Student: A lone arginine stands among the acidic and nonpolar residues of this site on an XdhC Rossmann domain-containing protein.

The target sequence is: MTDTCRLHVVGDGPVAEALLTLAAPLGWSVTSSTDDPGVPGGVDALVVTSHHDGVDGPAIRAGLEAGTAYIGGMGSRRTQERRREWLLENGVAEEALATVHAPIGLDIGANAPGEIAVAILAEVIAVRAGRTAAGSVGDRQGPIHPDLPAGDAYCPGG

The starting minibinder is: MSYEGLSREERKRARRKRLIRIYRENSAVLERKFRELLSAEEPDPEALKAALENIAWLTEAFIAMMREVAR

Structure prediction before any mutation:
């Protein structure tokens, strides 16, 4: 609860608007920009939803330079390839680029803008919790003991 | 016509309105949380501090972004 997230969203499309709306019940602080690549100081998560080369790349670079814990970007494969090339050409090391979540969001079959926003926010939550993959809580395995109830007994190992 | 007919000044006004809306909605949530924490029988000082720090951050970010839109 005391661990609020300071989220900055670049873009003003349907996914951006959904992120701004959905982050509020989480108790997160949210800011947003559209045509300005600048990122406010002290941001915990940066989400780029726009598709403008003049904004997207510079915003990601600014987030990386600031040490932002979560950085992610939307876009087609082609958009992501162009953005990657621009970042490499503009001083961003390959190791830093590997930390950027592109394509952004957990792979949960999201399609509508609100669903995509949920997938993005869930990924931010997972990363902040130190998780690199997310699954159903019901599928999580603990120590395996044959005597446990069947619903709780799916544990790898013994 | 469509949004393509918007002048530069009309676009600046739209962006300013959007920033104000975002700030209003977010600050309301953070302020309500702060008041809830204050109303506890024994308010937690660390929770109060964190809530105020988030309100301050949001306010400073809003001021900076309004300056960007104003130029």
């Amino acid at each position: 609860m005391t661990d609020t997230c300071r989220l900055h969203v670049v873009g003003d499309g349907p996914v951006a608007e959904a992120l701004l709306t959905l982050a509020a019940p989480l108790g997160w602080s949210v800011t947003s920009s559209t045509d300005d690549p600048g990122v406010p100081g002290g941001v915990d998560a940066l989400v780029v939803t726009s598709h403008h080369d003049g904004v997207d790349g510079p915003a990601i670079r600014a987030g990386l330079e600031a040490g932002t814990a979560y950085i992610g970007g939307m876009g087609s494969r082609r958009t992501q390839e162009r953005r990657r090339e621009w970042l490499l050409e503009n001083g961003v090391a390959e190791e830093a680029l590997a930390t950027v979540h592109a394509p952004i969001g957990l792979d949960i079959g999201a399609n509508a803008p609100g669903e995509i926003a949920v997938a993005i926010l869930a990924e931010v939550i997972a990363v902040r919790a130190g998780r690199t993959a997310a699954g159903s809580v019901g599928d999580r395995q603990g120590p395996i003991h044959p005597d446990l109830p069947a619903g709780d007994a799916y544990c790898p190992g013994g | 016509m469509s949004y393509e007919g918007l002048s530069r000044e009309e676009r600046k006004r739209a962006r300013r309105k959007r920033l104000i809306r975002i700030y209003r909605e977010n600050s309301a949530v953070l302020e309500r949380k702060f008041r809830e924490l204050l109303s506890a029988e024994e308010p937690d000082p660390e929770a109060l501090k964190a809530a105020l720090e988030n309100i301050a951050w949001l306010t400073e970010a809003f001021i900076a972004m309004m300056r960007e839109v104003a130029r």

How should I read the effects of mutating the binder?

Tutor: Every structure and binding effect here is a model's prediction, and none is an experimental finding.

Student: Is W57R a stronger binder than the starting design?

Tutor: No, it is predicted to be far weaker. Trp57, on the binder's second helix, rests against target Arg6, Ser29, Thr31 and Gly42 and hydrogen-bonds to the Gly41 backbone. With arginine, no reliable pose emerges. Losing the broad ring and placing a positive charge near Arg6 probably both hurt.

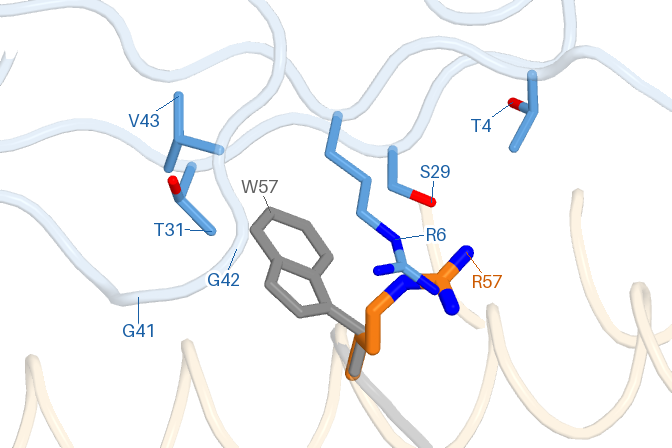
W57R overlaid on the earlier pose, with the old side chain gray, the new one orange and target residues, including Arg6, Ser29 and Thr31, blue. The close-ups each come from a single predicted structure, whose polar contacts are dashed; only those that persist from model to model count as bonds in the text.

Student: Does R18D weaken or strengthen the grip?

Tutor: It weakens the predicted grip. Arg18, on the first helix, forms a salt bridge with target Glu17, touches Asp12 and hydrogen-bonds to Ser32 and the Gly11 backbone. Aspartate leaves the binder's placement uncertain, plausibly because acid now faces acid.

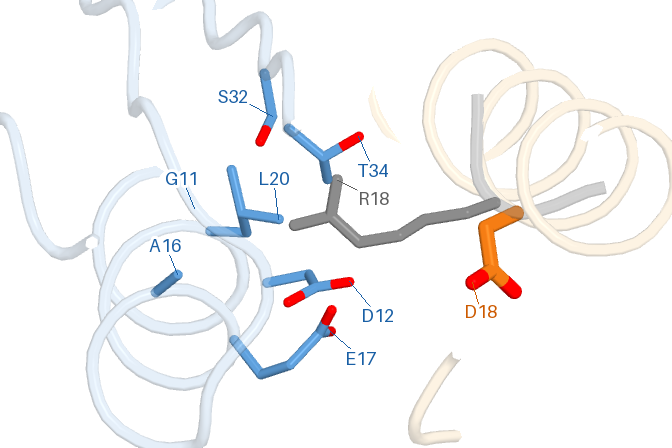
R18D overlaid on the earlier pose, near target Asp12, Glu17 and Ser32.

Student: Is A56L a weaker or stronger partner?

Tutor: Apparently neither, in the model. Neither alanine nor leucine at this second-helix position keeps contact with the target, so the extra bulk goes unused.

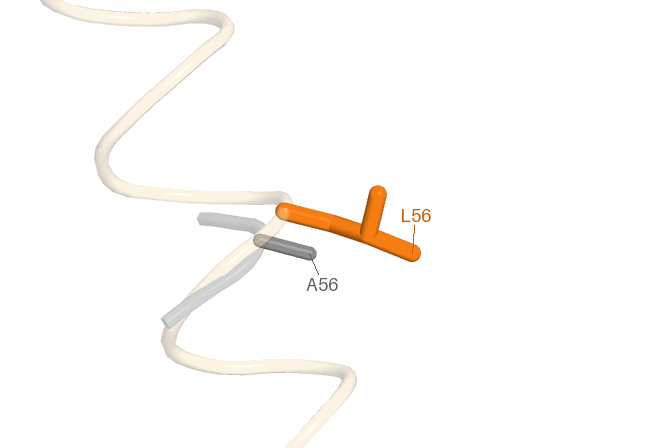
A56L, with no target residue close enough to draw.

Student: What does R18K do to predicted binding?

Tutor: Decline. Lysine keeps the charge but yields no dependable pose. Its single amine probably cannot reproduce arginine's spread of bonds to target Gly11, Glu17 and Ser32.

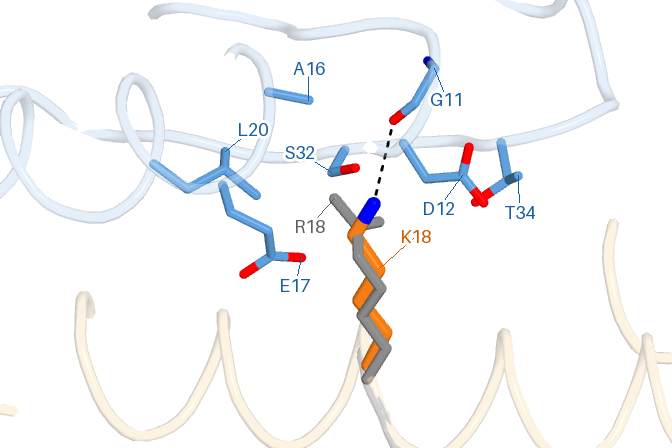
R18K near target Gly11, Glu17 and Ser32.

Student: Does E53Q bind less or more avidly?

Tutor: About equally, by prediction. Both side chains only graze target Arg6 from the second helix, so the charge seems unimportant. Binder Asn26 gains a hydrogen bond to the target's Trp28 backbone, without evident benefit.

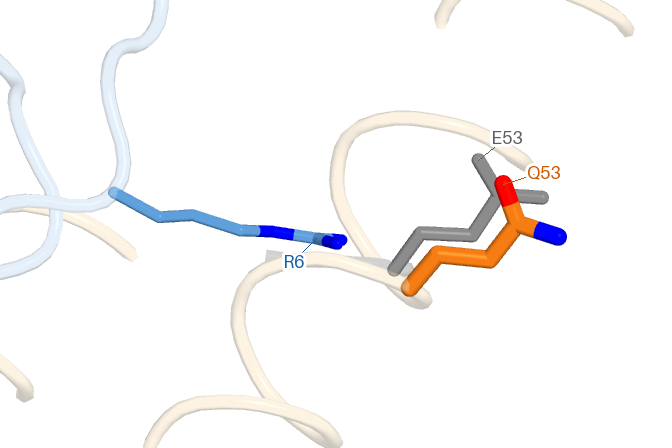
E53Q beside target Arg6.

Student: Is R15I stronger than the best design so far, still the starting one?

Tutor: No, it is computed to be far weaker. Arg15, on the first helix, pairs with target Asp35. Isoleucine cannot make that salt bridge, and the binder finds no convincing pose, suggesting this acidic loop needs a long, polar partner.

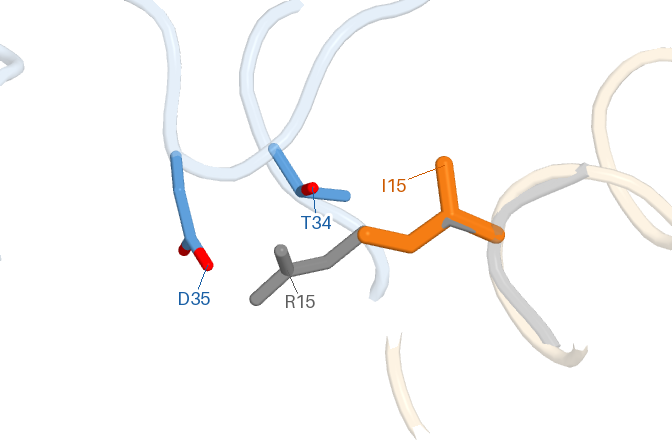
R15I overlaid on the earlier pose, near target Thr34 and Asp35.

Student: Does R18M loosen or tighten the grip?

Tutor: It tightens the modelled grip greatly and is carried forward. Methionine gives up arginine's polar bonds and lies against target Glu17 and Leu20, and the binder shifts. Its Arg15 trades target Asp35 for a hydrogen bond to Ser32, its Ile22 reaches Thr21, and its Trp57 reaches Val30. Its Glu68 also loses a like-charge encounter with Asp36. Nonpolar packing on Leu20 may drive the gain, though the whole rearrangement could contribute.

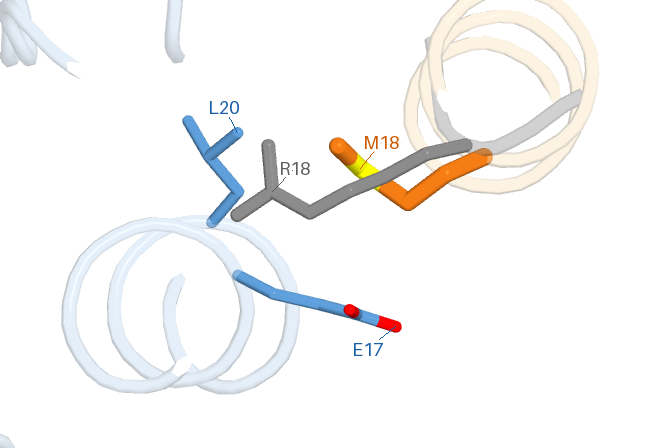
R18M near target Glu17 and Leu20, with the old binder laid onto the new pose.

Student: Does N26S make a weaker or stronger partner?

Tutor: Far weaker, it appears from the prediction. Asn26, on the first helix, hydrogen-bonds to the backbone of target Val30. Serine may be too short to reach that strand, and no trustworthy pose results.

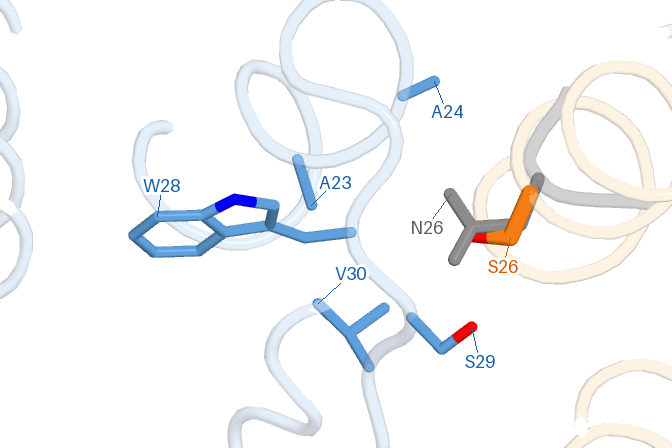
N26S overlaid on the earlier pose, near target Trp28, Ser29 and Val30.

Student: What verdict describes the consequence of M18F?

Tutor: Improvement, as computed, making this the best design so far. Phenylalanine meets the same target residues, Glu17 and Leu20, although binder Arg21 loses its salt bridge to Glu17. The flat, rigid ring probably covers this helical surface better than flexible methionine.

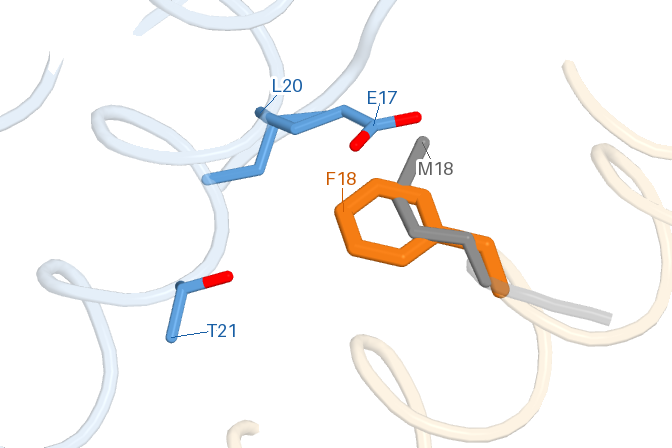
M18F near target Glu17, Leu20 and Thr21.

Student: Does E68V bind less or more avidly?

Tutor: Far less avidly, the model says, so the Phe18 design stays. Glu68, late in the second helix, touches target Ser33 and hydrogen-bonds to the backbone of Thr34, Asp35 and Asp36. Valine makes no lasting contact, and binder Arg15 comes away from Thr34. Those backbone bonds seem to outweigh the repulsion between glutamate and Asp35.

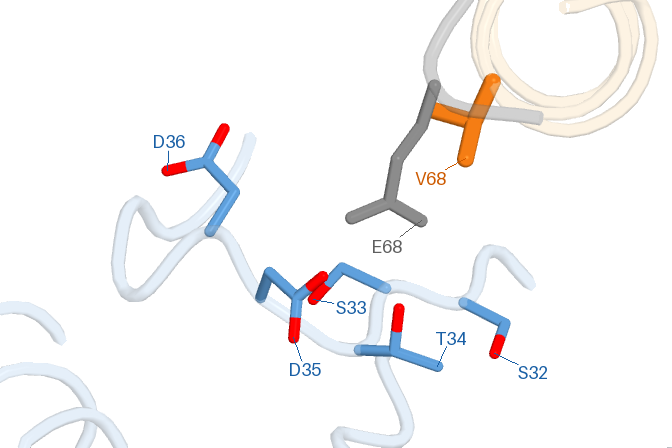
E68V by the target stretch from Ser32 to Asp36.

Student: Is V29P stronger than the best design so far?

Tutor: No, it is predicted to be about equivalent. Binder Val29, on the first helix, only brushes target Ala24 and Gly27, and proline makes no steady contact. Proline often disrupts helices, but no cost shows here.

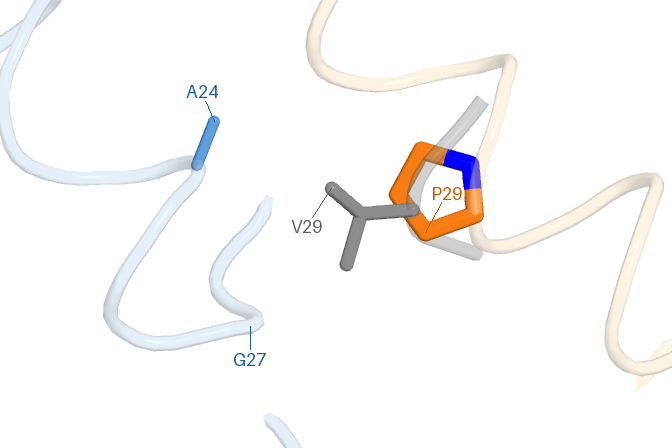
V29P near target Ala24 and Gly27.

Student: Does A47F weaken or strengthen the hold?

Tutor: It sharply weakens the computed hold. Ala47, on the second helix, just skims target Met1, while phenylalanine finds no stable partner and the binder moves. Binder Tyr3 gains target Gly13, and Arg15 gains bonds to Asp12 and the Ser32 backbone. However, Trp57 loses Val30, and Glu68 loses both its bond and its repulsion with Asp35. The bulk may disturb how the binder sits, but these contacts leave the cause unclear.

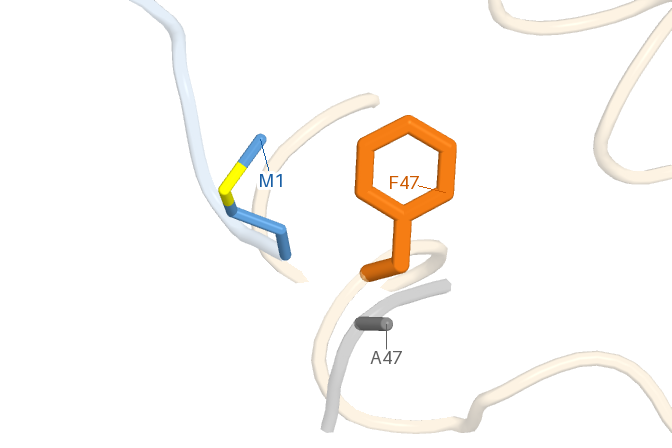
A47F near target Met1.

Student: Is I22M a weaker or stronger partner?

Tutor: Much weaker, as modelled. Ile22, on the first helix, nestles against target Leu20 and Thr21. Methionine keeps Leu20 but exchanges Thr21 for Val30, and binder Glu68 loses its bond to the Asp36 backbone. Both side chains are nonpolar, so isoleucine's compact, branched shape probably matters.

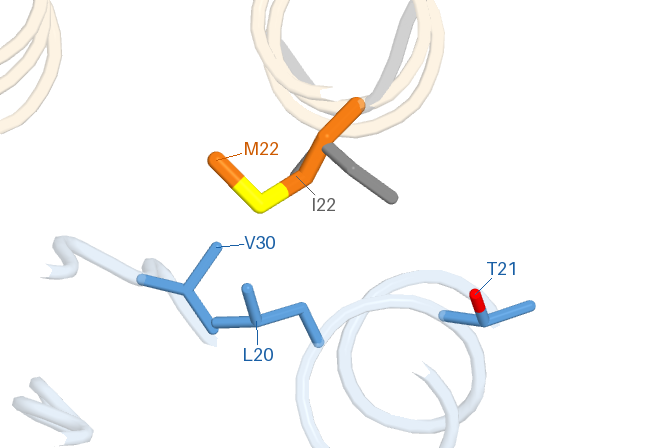
I22M among target Leu20, Thr21 and Val30.

Student: What follows from F18Y?

Tutor: Decline, and a large predicted one. Tyrosine still lies on target Glu17 and Leu20, while binder Glu68 again loses its Asp36 bond. The local contacts do not explain the drop. Perhaps the added hydroxyl is crowded or sheds water without finding a bonding partner.

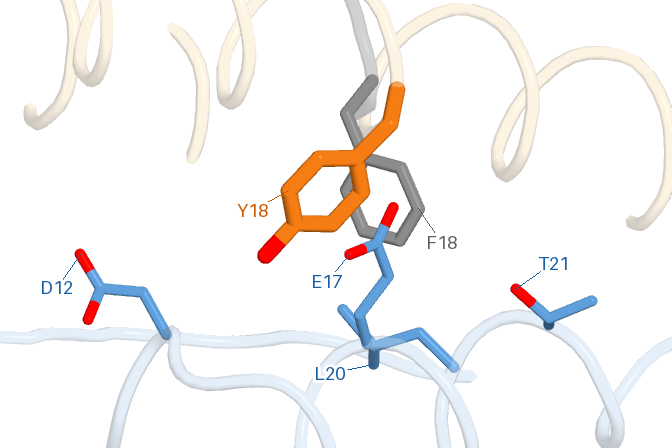
F18Y near target Asp12, Glu17 and Leu20.

Student: Is N54Y less or more avid?

Tutor: Less avid, by prediction. Asn54, on the second helix, hydrogen-bonds to target Arg6, whereas tyrosine bonds to and leans on Ser29. Binder Tyr3 gains target Gly13, and Arg15 swaps packing on Asp12 for a salt bridge and bonds to the Ser32 backbone. Glu68 escapes Asp35's charge, but Trp57 loses Val30. The gains apparently fail to repay the lost Arg6 and Val30 contacts.

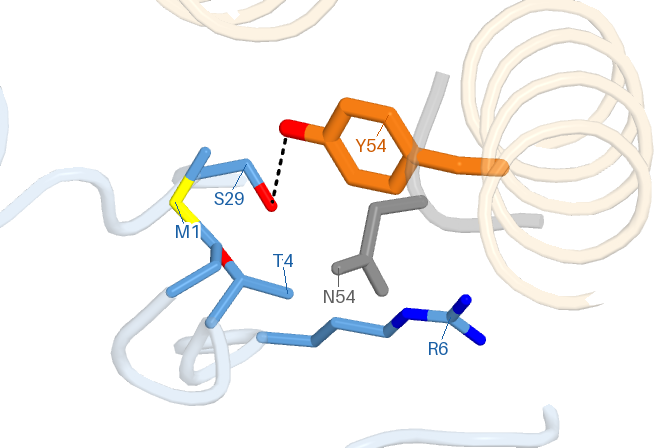
N54Y near target Arg6 and Ser29.

Student: Is L58V stronger than the best design so far?

Tutor: No, the two are computed to be about equivalent. Leu58, on the second helix, makes only glancing contact with target Ser29 and Val30. Valine settles against Ser29, suggesting some latitude in size here.

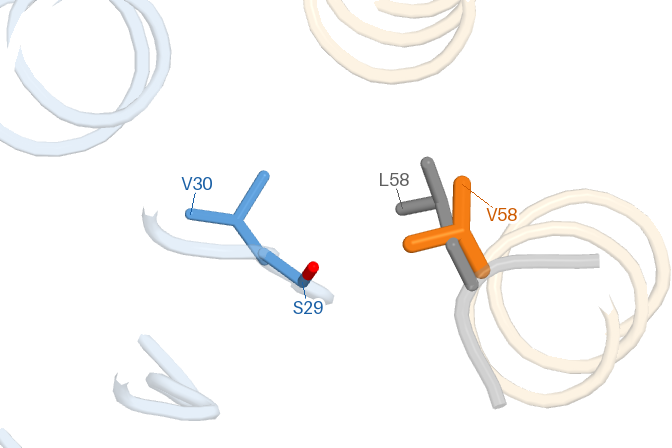
L58V near target Ser29 and Val30.

Student: Which design comes out best overall?

Tutor: The one with R18F as its only mutation, reached through methionine. It is predicted to bind far better than the start, with a confidently modelled interface.

Its sequence is: MSYEGLSREERKRARRKFLIRIYRENSAVLERKFRELLSAEEPDPEALKAALENIAWLTEAFIAMMREVAR

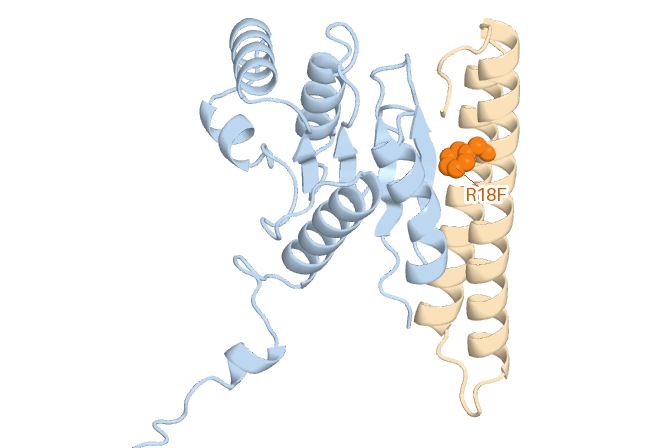
The final complex, with the target pale blue, the binder pale orange and the changed side chain as orange spheres.

Student: What does this target want from a binder?

Tutor: The predictions favor nonpolar packing on the target helix around Leu20, with phenylalanine at binder position 18 and branched isoleucine at 22. Along the target's strands, they favor Trp57's broad ring and the small amides of Asn26 and Asn54, which bond to the Val30 backbone and Arg6. Binder Ala61 and Met65 also cover target Thr31, though neither is varied here. At the acidic loop, they favor long polar side chains, Arg15 and Glu68.

They disfavor charge or tyrosine at binder position 18, arginine at 57, methionine at 22, serine at 26, bulky rings at 47 and 54, and branched nonpolar residues at 15 and 68. Positions 29, 53, 56 and 58 tolerate the substitutions tried but offer no predicted gain.